Fitting a Three-Helix Minibinder to a MarR Family Regulator

A tryptophan, with its broad indole ring, was the most distinctive residue of the site considered here. It lay on a helix of the target, a DNA-binding MarR family transcriptional regulator from Kribbella, and the binder was a three-helix protein of 70 residues. All structures and binding outcomes below were computed, and none was measured.

Target sequence: MTTDQTQWPLEAPASGADVLVALRFADRAARKAVSEELAGTGLHTGQELVLAKLLHLGSLPVAKLAKVLDVEVPTATKTTQRMEAAGLVRRVKNSTDARQVSIELTERGTELAQTVQEVFDRAGRRALSALTPEDRRVLRNLLWTITTTLEPDSHE

Starting binder sequence: SDEEIAKFLLERIKKYVEKAKKNPKLEDFAYQAFFEIAKVFKILLKEEDSPIIKKYYKEFKQLLKDFKNQ

Predicted complex (target, then binder):
């Protein structure tokens, strides 16, 4: 099946700034698409991120969870307390250090986190729907080229 | 192929873990990379029943476990 292809009218040479702006708009649009699909779930924005992080990273101490969420510890504490009260997470003692308490998903929390993962998957398919398989392969390779070019030297 | 993608991502996370061992300020970046790459592995495993991708994912999960315990 021939896929629909978007023909770009831009024949002018692309500048570095032009490309970086396009990248930022694409990223923002993808994030907005995820947020819109999560609308009506009843989750606060912070809760879906907690679910997603715990699903993929496993249990984490609240301080580490705060860091990976890029929020202050009191904010992560309040969010996890509400989620604990809702039966989505629980506090567990670390198996190697009983003094350390971590946050982990309950069974119900895991089910809801999997629903959030499905939203990410669906938003990704929608974002790429106008691209051919060849376009997607080229785009992925170009994005990783940019990423690896800009990576800091290991000596820093 | 999806197996090539999975192998590439596994090698990327190994590099990020090594960098974080040398520079603790990169620990948060490594956690973010684990999170993003895990999402891709879950998609690949949902779309293809591949023993090779399962093996790479198992190795990925072991790296995460070790990284969390350091």
């Amino acid at each position: 099946m021939t896929t629909d292809q978007t023909q770009w009218p831009l024949e002018a040479p692309a500048s570095g700034a032009d490309v970086l702006v396009a990248l930022r708009f694409a990223d923002r649009a993808a994030r907005k698409a995820v947020s819109e699909e999560l609308a009506g779930t009843g989750l606060h924005t912070g809760q879906e991120l907690v679910l997603a992080k715990l699903l993929h990273l496993g249990s984490l101490p609240v301080a580490k969870l705060a860091k990976v969420l890029d929020v202050e510890v009191p904010t992560a504490t309040k969010t996890t307390q509400r989620m604990e009260a809702a039966g989505l997470v629980r506090r567990v003692k670390n198996s190697t250090d009983a003094r350390q308490v971590s946050i982990e998903l309950t069974e119900r929390g895991t089910e809801l986190a999997q629903t959030v993962q499905e939203v990410f998957d669906r938003a990704g398919r929608r974002a790429l729907s106008a691209l051919t398989p060849e376009d997607r392969r080229v785009l992925r390779n170009l994005l990783w080229t940019i990423t690896t070019t800009l990576e800091p030297d290991s000596h820093e | 192929s999806d197996e090539e993608i999975a192998k590439f991502l596994l090698e990327r996370i190994k590099k990020y873990v090594e960098k974080a061992k040398k520079n603790p300020k990169l620990e948060d970046f490594a956690y973010q990379a684990f999170f993003e790459i895990a999402k891709v592995f879950k998609i690949l495993l949902k779309e293809e029943d591949s023993p090779i991708i399962k093996k790479y994912y198992k190795e990925f999960k072991q790296l995460l476990k070790d990284f969390k315990n350091q």

In the starting model, binder helix 1 laid F8 and L9 against that tryptophan, W144, while binder R12 and Y16 made polar contacts with target E151. Helix 2 covered another patch, where binder Y31 lay against target L57, K64 and V68, and binder F35 against target A52, K53, H56 and L57. Helix 3 added L64, beside target L57, and K68, which hydrogen-bonded to the target backbone. Each variant was made from the best design so far, called the template, and was compared with it.

The K61R mutation, in binder helix 3, left predicted binding about the same. Neither lysine nor arginine kept up a contact with the target, so one positive side chain had replaced another away from the interface. The starting design remained the template.

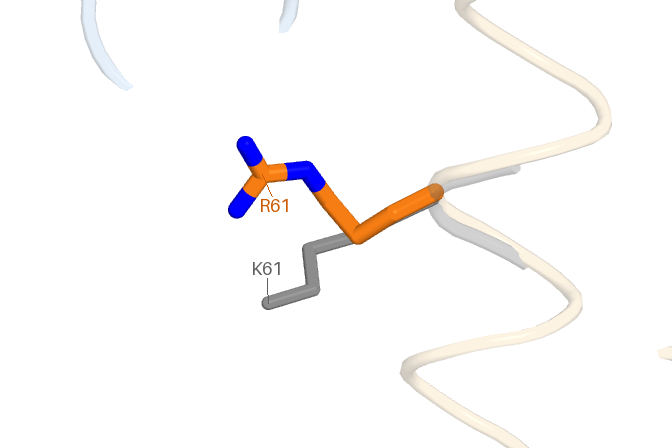
K61R, with no target residue near enough to draw; in the close-ups the old side chain is gray, the new one orange and target residues blue. Dashes in these pictures mark polar contacts in a single prediction; the text goes by what most predictions agree on, which may be fewer bonds.

With I5Y, in helix 1, the binder was predicted to bind better. The isoleucine had rested against target R140. Tyrosine kept that contact and also reached target W144, both lying against it and forming a hydrogen bond, while binder F8 and R12 picked up contacts with target T148. A long aromatic side chain with a polar tip probably suited the span between the arginine and the tryptophan. This variant became the template.

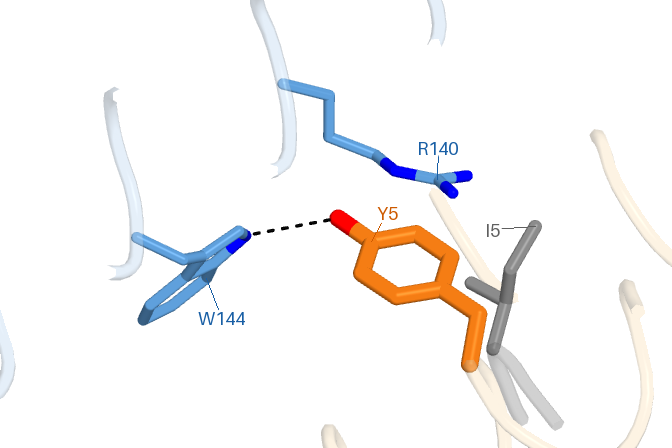
I5Y beside target R140 and W144.

The A38D variant, altered in helix 2, was also predicted to bind better. Alanine had offered target H56 only a methyl group, whereas aspartate kept the contact and added a hydrogen bond. Binder K42 gained a hydrogen bond to the backbone of target L55, although binder K39 lost touch with target F120. A carboxylate is a good acceptor for a histidine ring NH, which may explain the gain. D38 joined Y5 in the template.

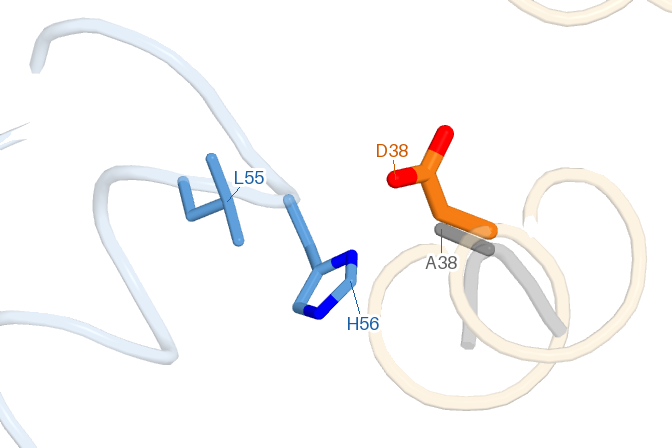
A38D with target L55 and H56.

V40I, also in helix 2, made no appreciable difference to predicted binding. Although only two places along from D38, neither the valine nor the slightly larger isoleucine engaged the target steadily, as can happen when the turn of a helix points near neighbors in different directions. Valine was retained.

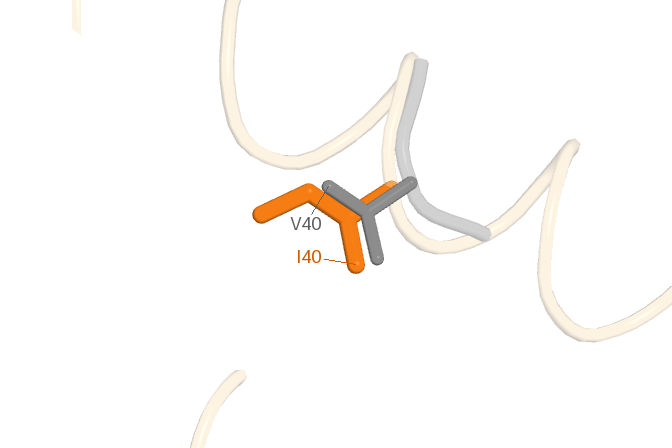
V40I, with no target residue close enough to be shown.

When Y5Q was introduced into helix 1, the variant was predicted to bind worse. Glutamine only grazed target R140 and made neither of the tyrosine's interactions with W144. Binder F8 also lost W144, and binder R12 lost its salt bridge to E151. New contacts from binder L26 and F29, around target E151 and P152, evidently did not compensate. Since glutamine can form hydrogen bonds too, the comparison of all three residues at position 5 suggested that nonpolar surface mattered, with the ring serving best. Y5 stayed.

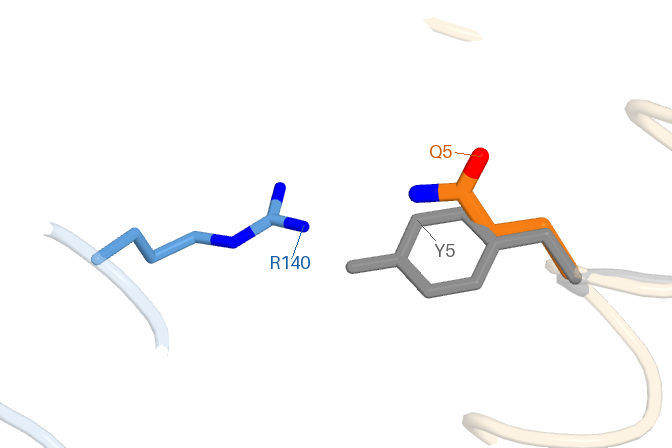
Y5Q near target R140, with the old binder laid onto the new pose.

Predicted binding was essentially unchanged by E36N in helix 2. Position 36 had no lasting contact with the target, with or without its negative charge. Elsewhere, binder L26 and F29 met target P152 and binder Q32 formed a hydrogen bond to the backbone of target V68, but these additions brought no clear benefit. The mutation was set aside.

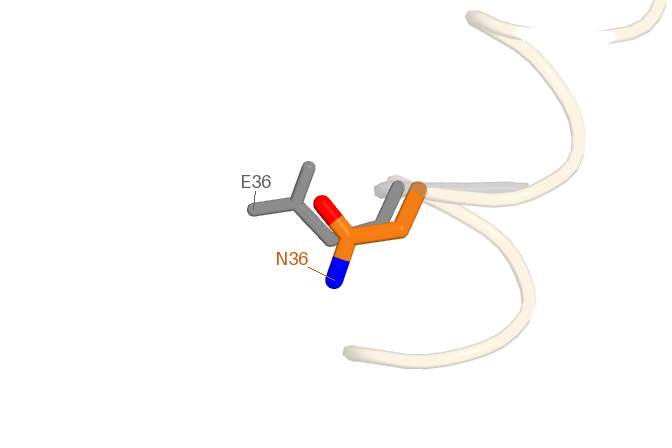
E36N, with no target residue within drawing distance.

The K39Y variant, changed in helix 2, was predicted to bind about as well as the template. Lysine had lain along target H56 and Q117. Tyrosine preserved those contacts, extended to F120 and hydrogen-bonded to D121, and binder K15 gained a hydrogen bond to the backbone of target D153. The contacts did not explain why this fuller interface fared no better, and they showed that an added interaction need not mean an improved prediction. K39 was kept.

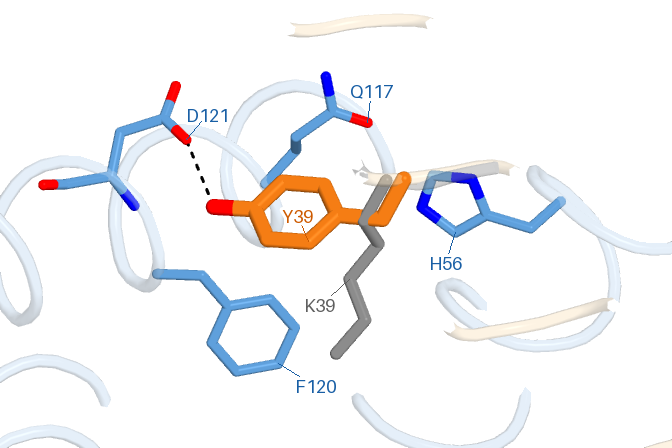
K39Y among target H56, Q117, F120 and D121.

R12P, in helix 1, yielded a binder that was predicted to bind worse. The arginine had lain against target W144 and T148 and formed a salt bridge with E151, and proline did none of this. The binder shifted on the target: Y5 lost both R140 and W144, while binder N23, K25 and L26 made contacts around target P152 and D153. Proline lacks the backbone NH needed for helical hydrogen bonding, so the cost could have come from a disturbed helix as well as from the missing arginine. The template kept R12.

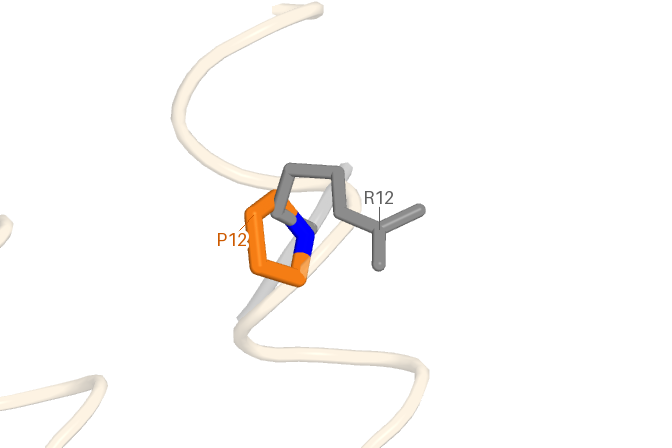
R12P, with the old binder laid onto the new pose and no target residue near enough to draw.

Reversing a charge in helix 1 with K22E had little effect on predicted binding. Neither side chain held a steady contact with the target. The hydrogen bond from binder K42 to the backbone of target L55 disappeared without evident cost, which suggested that it contributed little. The template was unchanged.

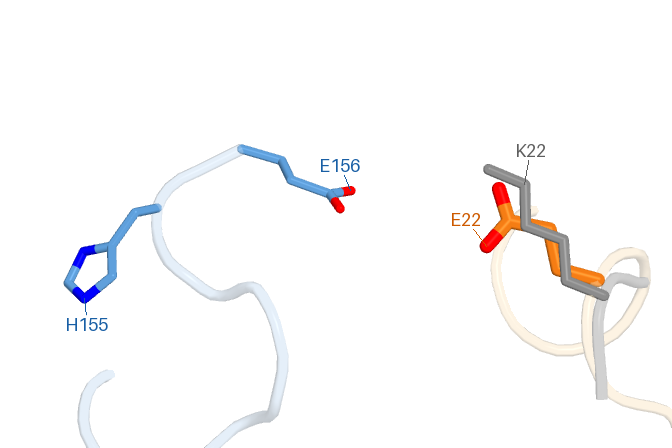
K22E near target H155 and E156.

A variant combining Y16K, D38Y, K42Q and L64F was predicted to bind far worse. In helix 1, K16 traded the tyrosine's hydrogen bond and close contact with target E151 for a salt bridge. In helix 2, Y38 still lay against target H56 but lacked the aspartate's hydrogen bond, and Q42 scarcely reached H56 and lost the bond to L55. In helix 3, F64 stayed against target L57, but binder Y31 lost its contact there. Binder K19 gained a contact with target D153, and binder D28 a salt bridge with target K64. A poorer fit around H56 and L57 was a plausible cause, though no single mutation could be blamed. None was adopted.

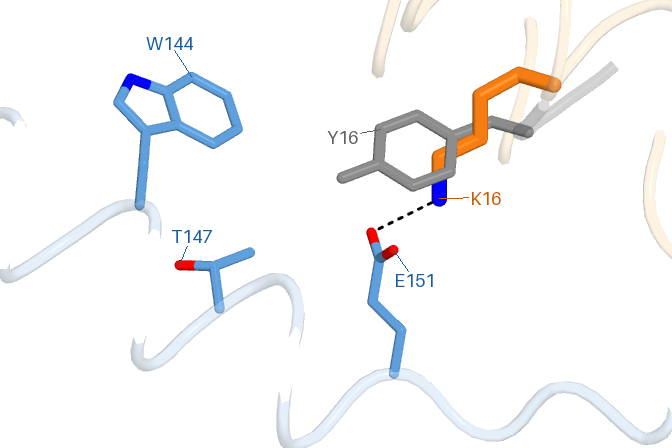
Y16K with target W144, T147 and E151.

N69Q, at the end of helix 3, left the prediction about where it had been. Asparagine had only brushed target N94 and T96, and the longer glutamine made no steady contact. So marginal an interaction apparently cost little to lose. N69 remained.

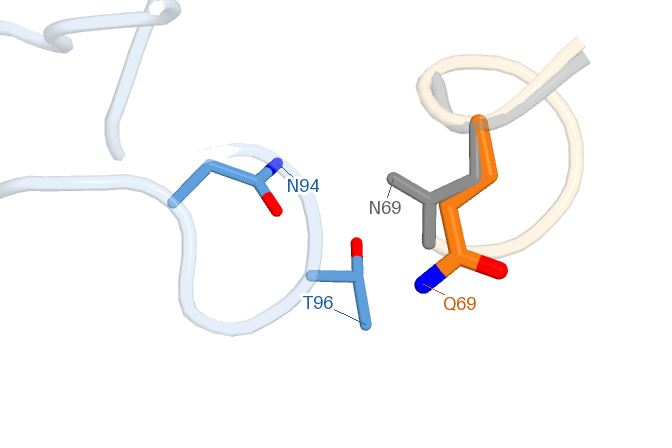
N69Q near target N94 and T96.

Together, K19H, F35G, K39H and K68L gave a variant predicted to bind far worse. In helix 2, glycine removed the ring that had sat among target A52, K53, H56 and L57, leaving only faint contact with H56 and L57. In helix 3, L68 could not replace the lysine's hydrogen bonds to the backbone of target L57 and S59. Binder Q32 and K42 also lost their hydrogen bonds to the target. The histidines did find partners, H19 bonding to target D153 and H39 to target D121. Loss of the ring and of the lysine's bonds probably outweighed these gains, but their separate effects were unknown. The set was discarded.

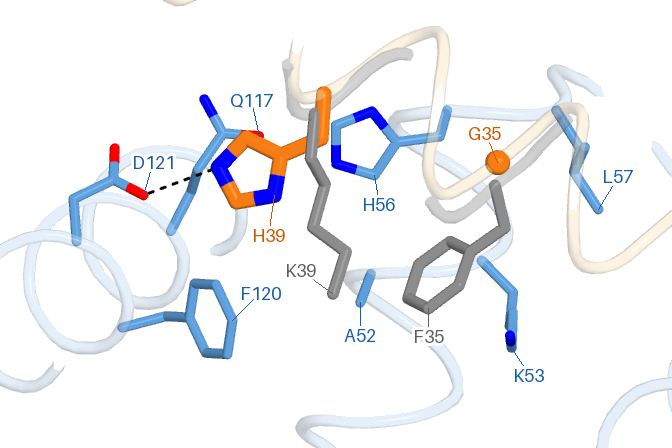
K39H and F35G with target A52, K53, H56, L57, Q117, F120 and D121.

The combination of Y5I, F35G, D38K and K39H was likewise predicted to bind far worse. No reliable bound arrangement emerged, so new contacts could not be assigned. The mutations had removed the tyrosine that reached target W144, the phenylalanine beside H56 and L57, and the aspartate that bonded to H56. Both patches may therefore have been weakened at once. The template stood.

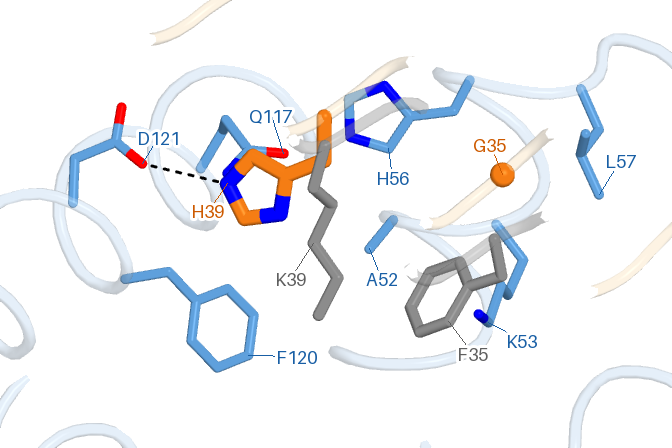
K39H and F35G, shown with target A52, K53, H56, L57, Q117, F120 and D121.

With F35L alone, in helix 2, the binder was predicted to bind far worse. It moved to a different pose, in which L35 lay against target W144, having left the phenylalanine's place among A52, K53, H56 and L57. Leucine is also hydrophobic, so the size and flat shape of the ring seemed to be what held helix 2 in position. This was consistent with the poor predictions for both variants containing F35G. F35 was retained.

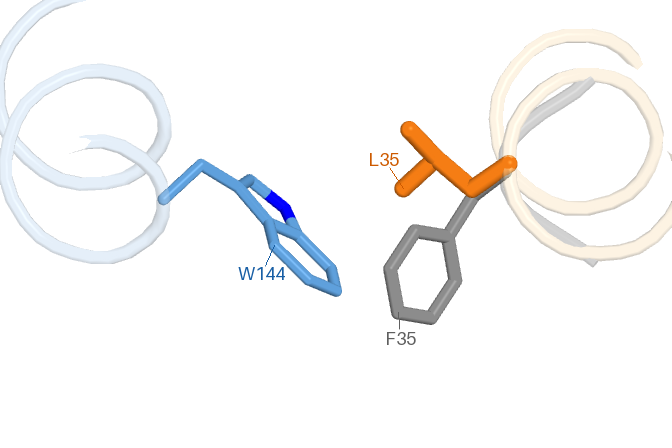
F35L beside target W144, with the old binder laid onto the new pose.

The E18D mutation in helix 1 was neutral for predicted binding. It shortened an acidic side chain at a position that made no steady contact with the target before or after, and it was not carried forward.

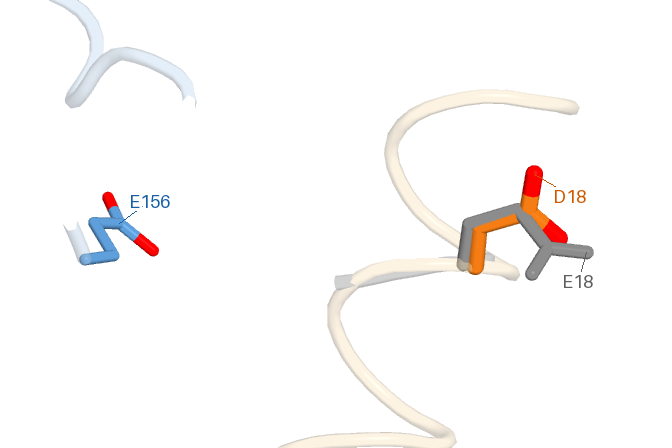
E18D near target E156.

A variant carrying K19E, D28G, Q32N and K39M was predicted to bind better. In helix 1, E19 gave up the lysine's contact with target S154. In helix 2, G28 lost the aspartate's salt bridge to target K67, N32 kept the hydrogen bond to target K53 and added one to the backbone of V68, and M39 lay along target H56 and Q117 as lysine had. Binder Y31 gained a contact with target L60, while binder K42 lost its bond to L55. The shorter side chains at 28 and 32 may have let helix 2 settle more closely, and methionine offered an uncharged surface, but the gain could not be credited to any one change. All four mutations entered the template.

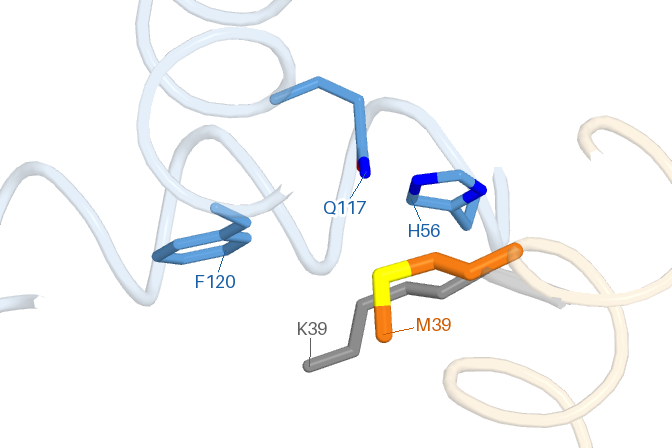
K39M with target H56, Q117 and F120.

That variant was the best design overall. It differed from the start by I5Y, K19E, D28G, Q32N, A38D and K39M, and it was predicted to bind far better than the starting binder, with a confidently modelled interface.

Final binder sequence: SDEEYAKFLLERIKKYVEEAKKNPKLEGFAYNAFFEIDMVFKILLKEEDSPIIKKYYKEFKQLLKDFKNQ

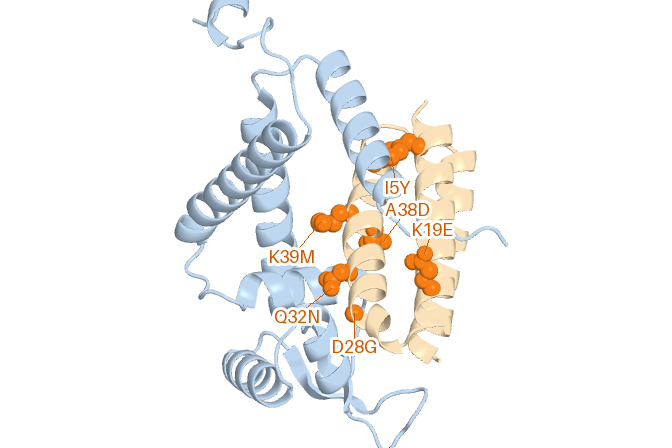
The whole final complex, with the target in pale blue, the binder in pale orange and side chains that differ from the start as orange spheres.

The predictions favored a binder that held two patches of this target together. At target R140 and W144, they favored tyrosine at binder position 5 over isoleucine or glutamine, along with arginine at 12 to lie against W144 and pair with E151. Binder F8, L9 and Y16 completed that patch, though none was varied alone. Around target H56 and L57, they favored phenylalanine at 35 and a short hydrogen-bond acceptor, aspartate, at 38. Binder Y31, L64 and K68 supported this patch in the models, and asparagine at 32 and methionine at 39 were favored only as part of a group. The changes to avoid were a smaller side chain at 35, glutamine at 5, proline at 12, and the removal of several interactions around H56 and L57 at once. The substitutions tried at binder positions 18, 22, 36, 40, 61 and 69, which had little or no contact with the target, offered no clear predicted gain.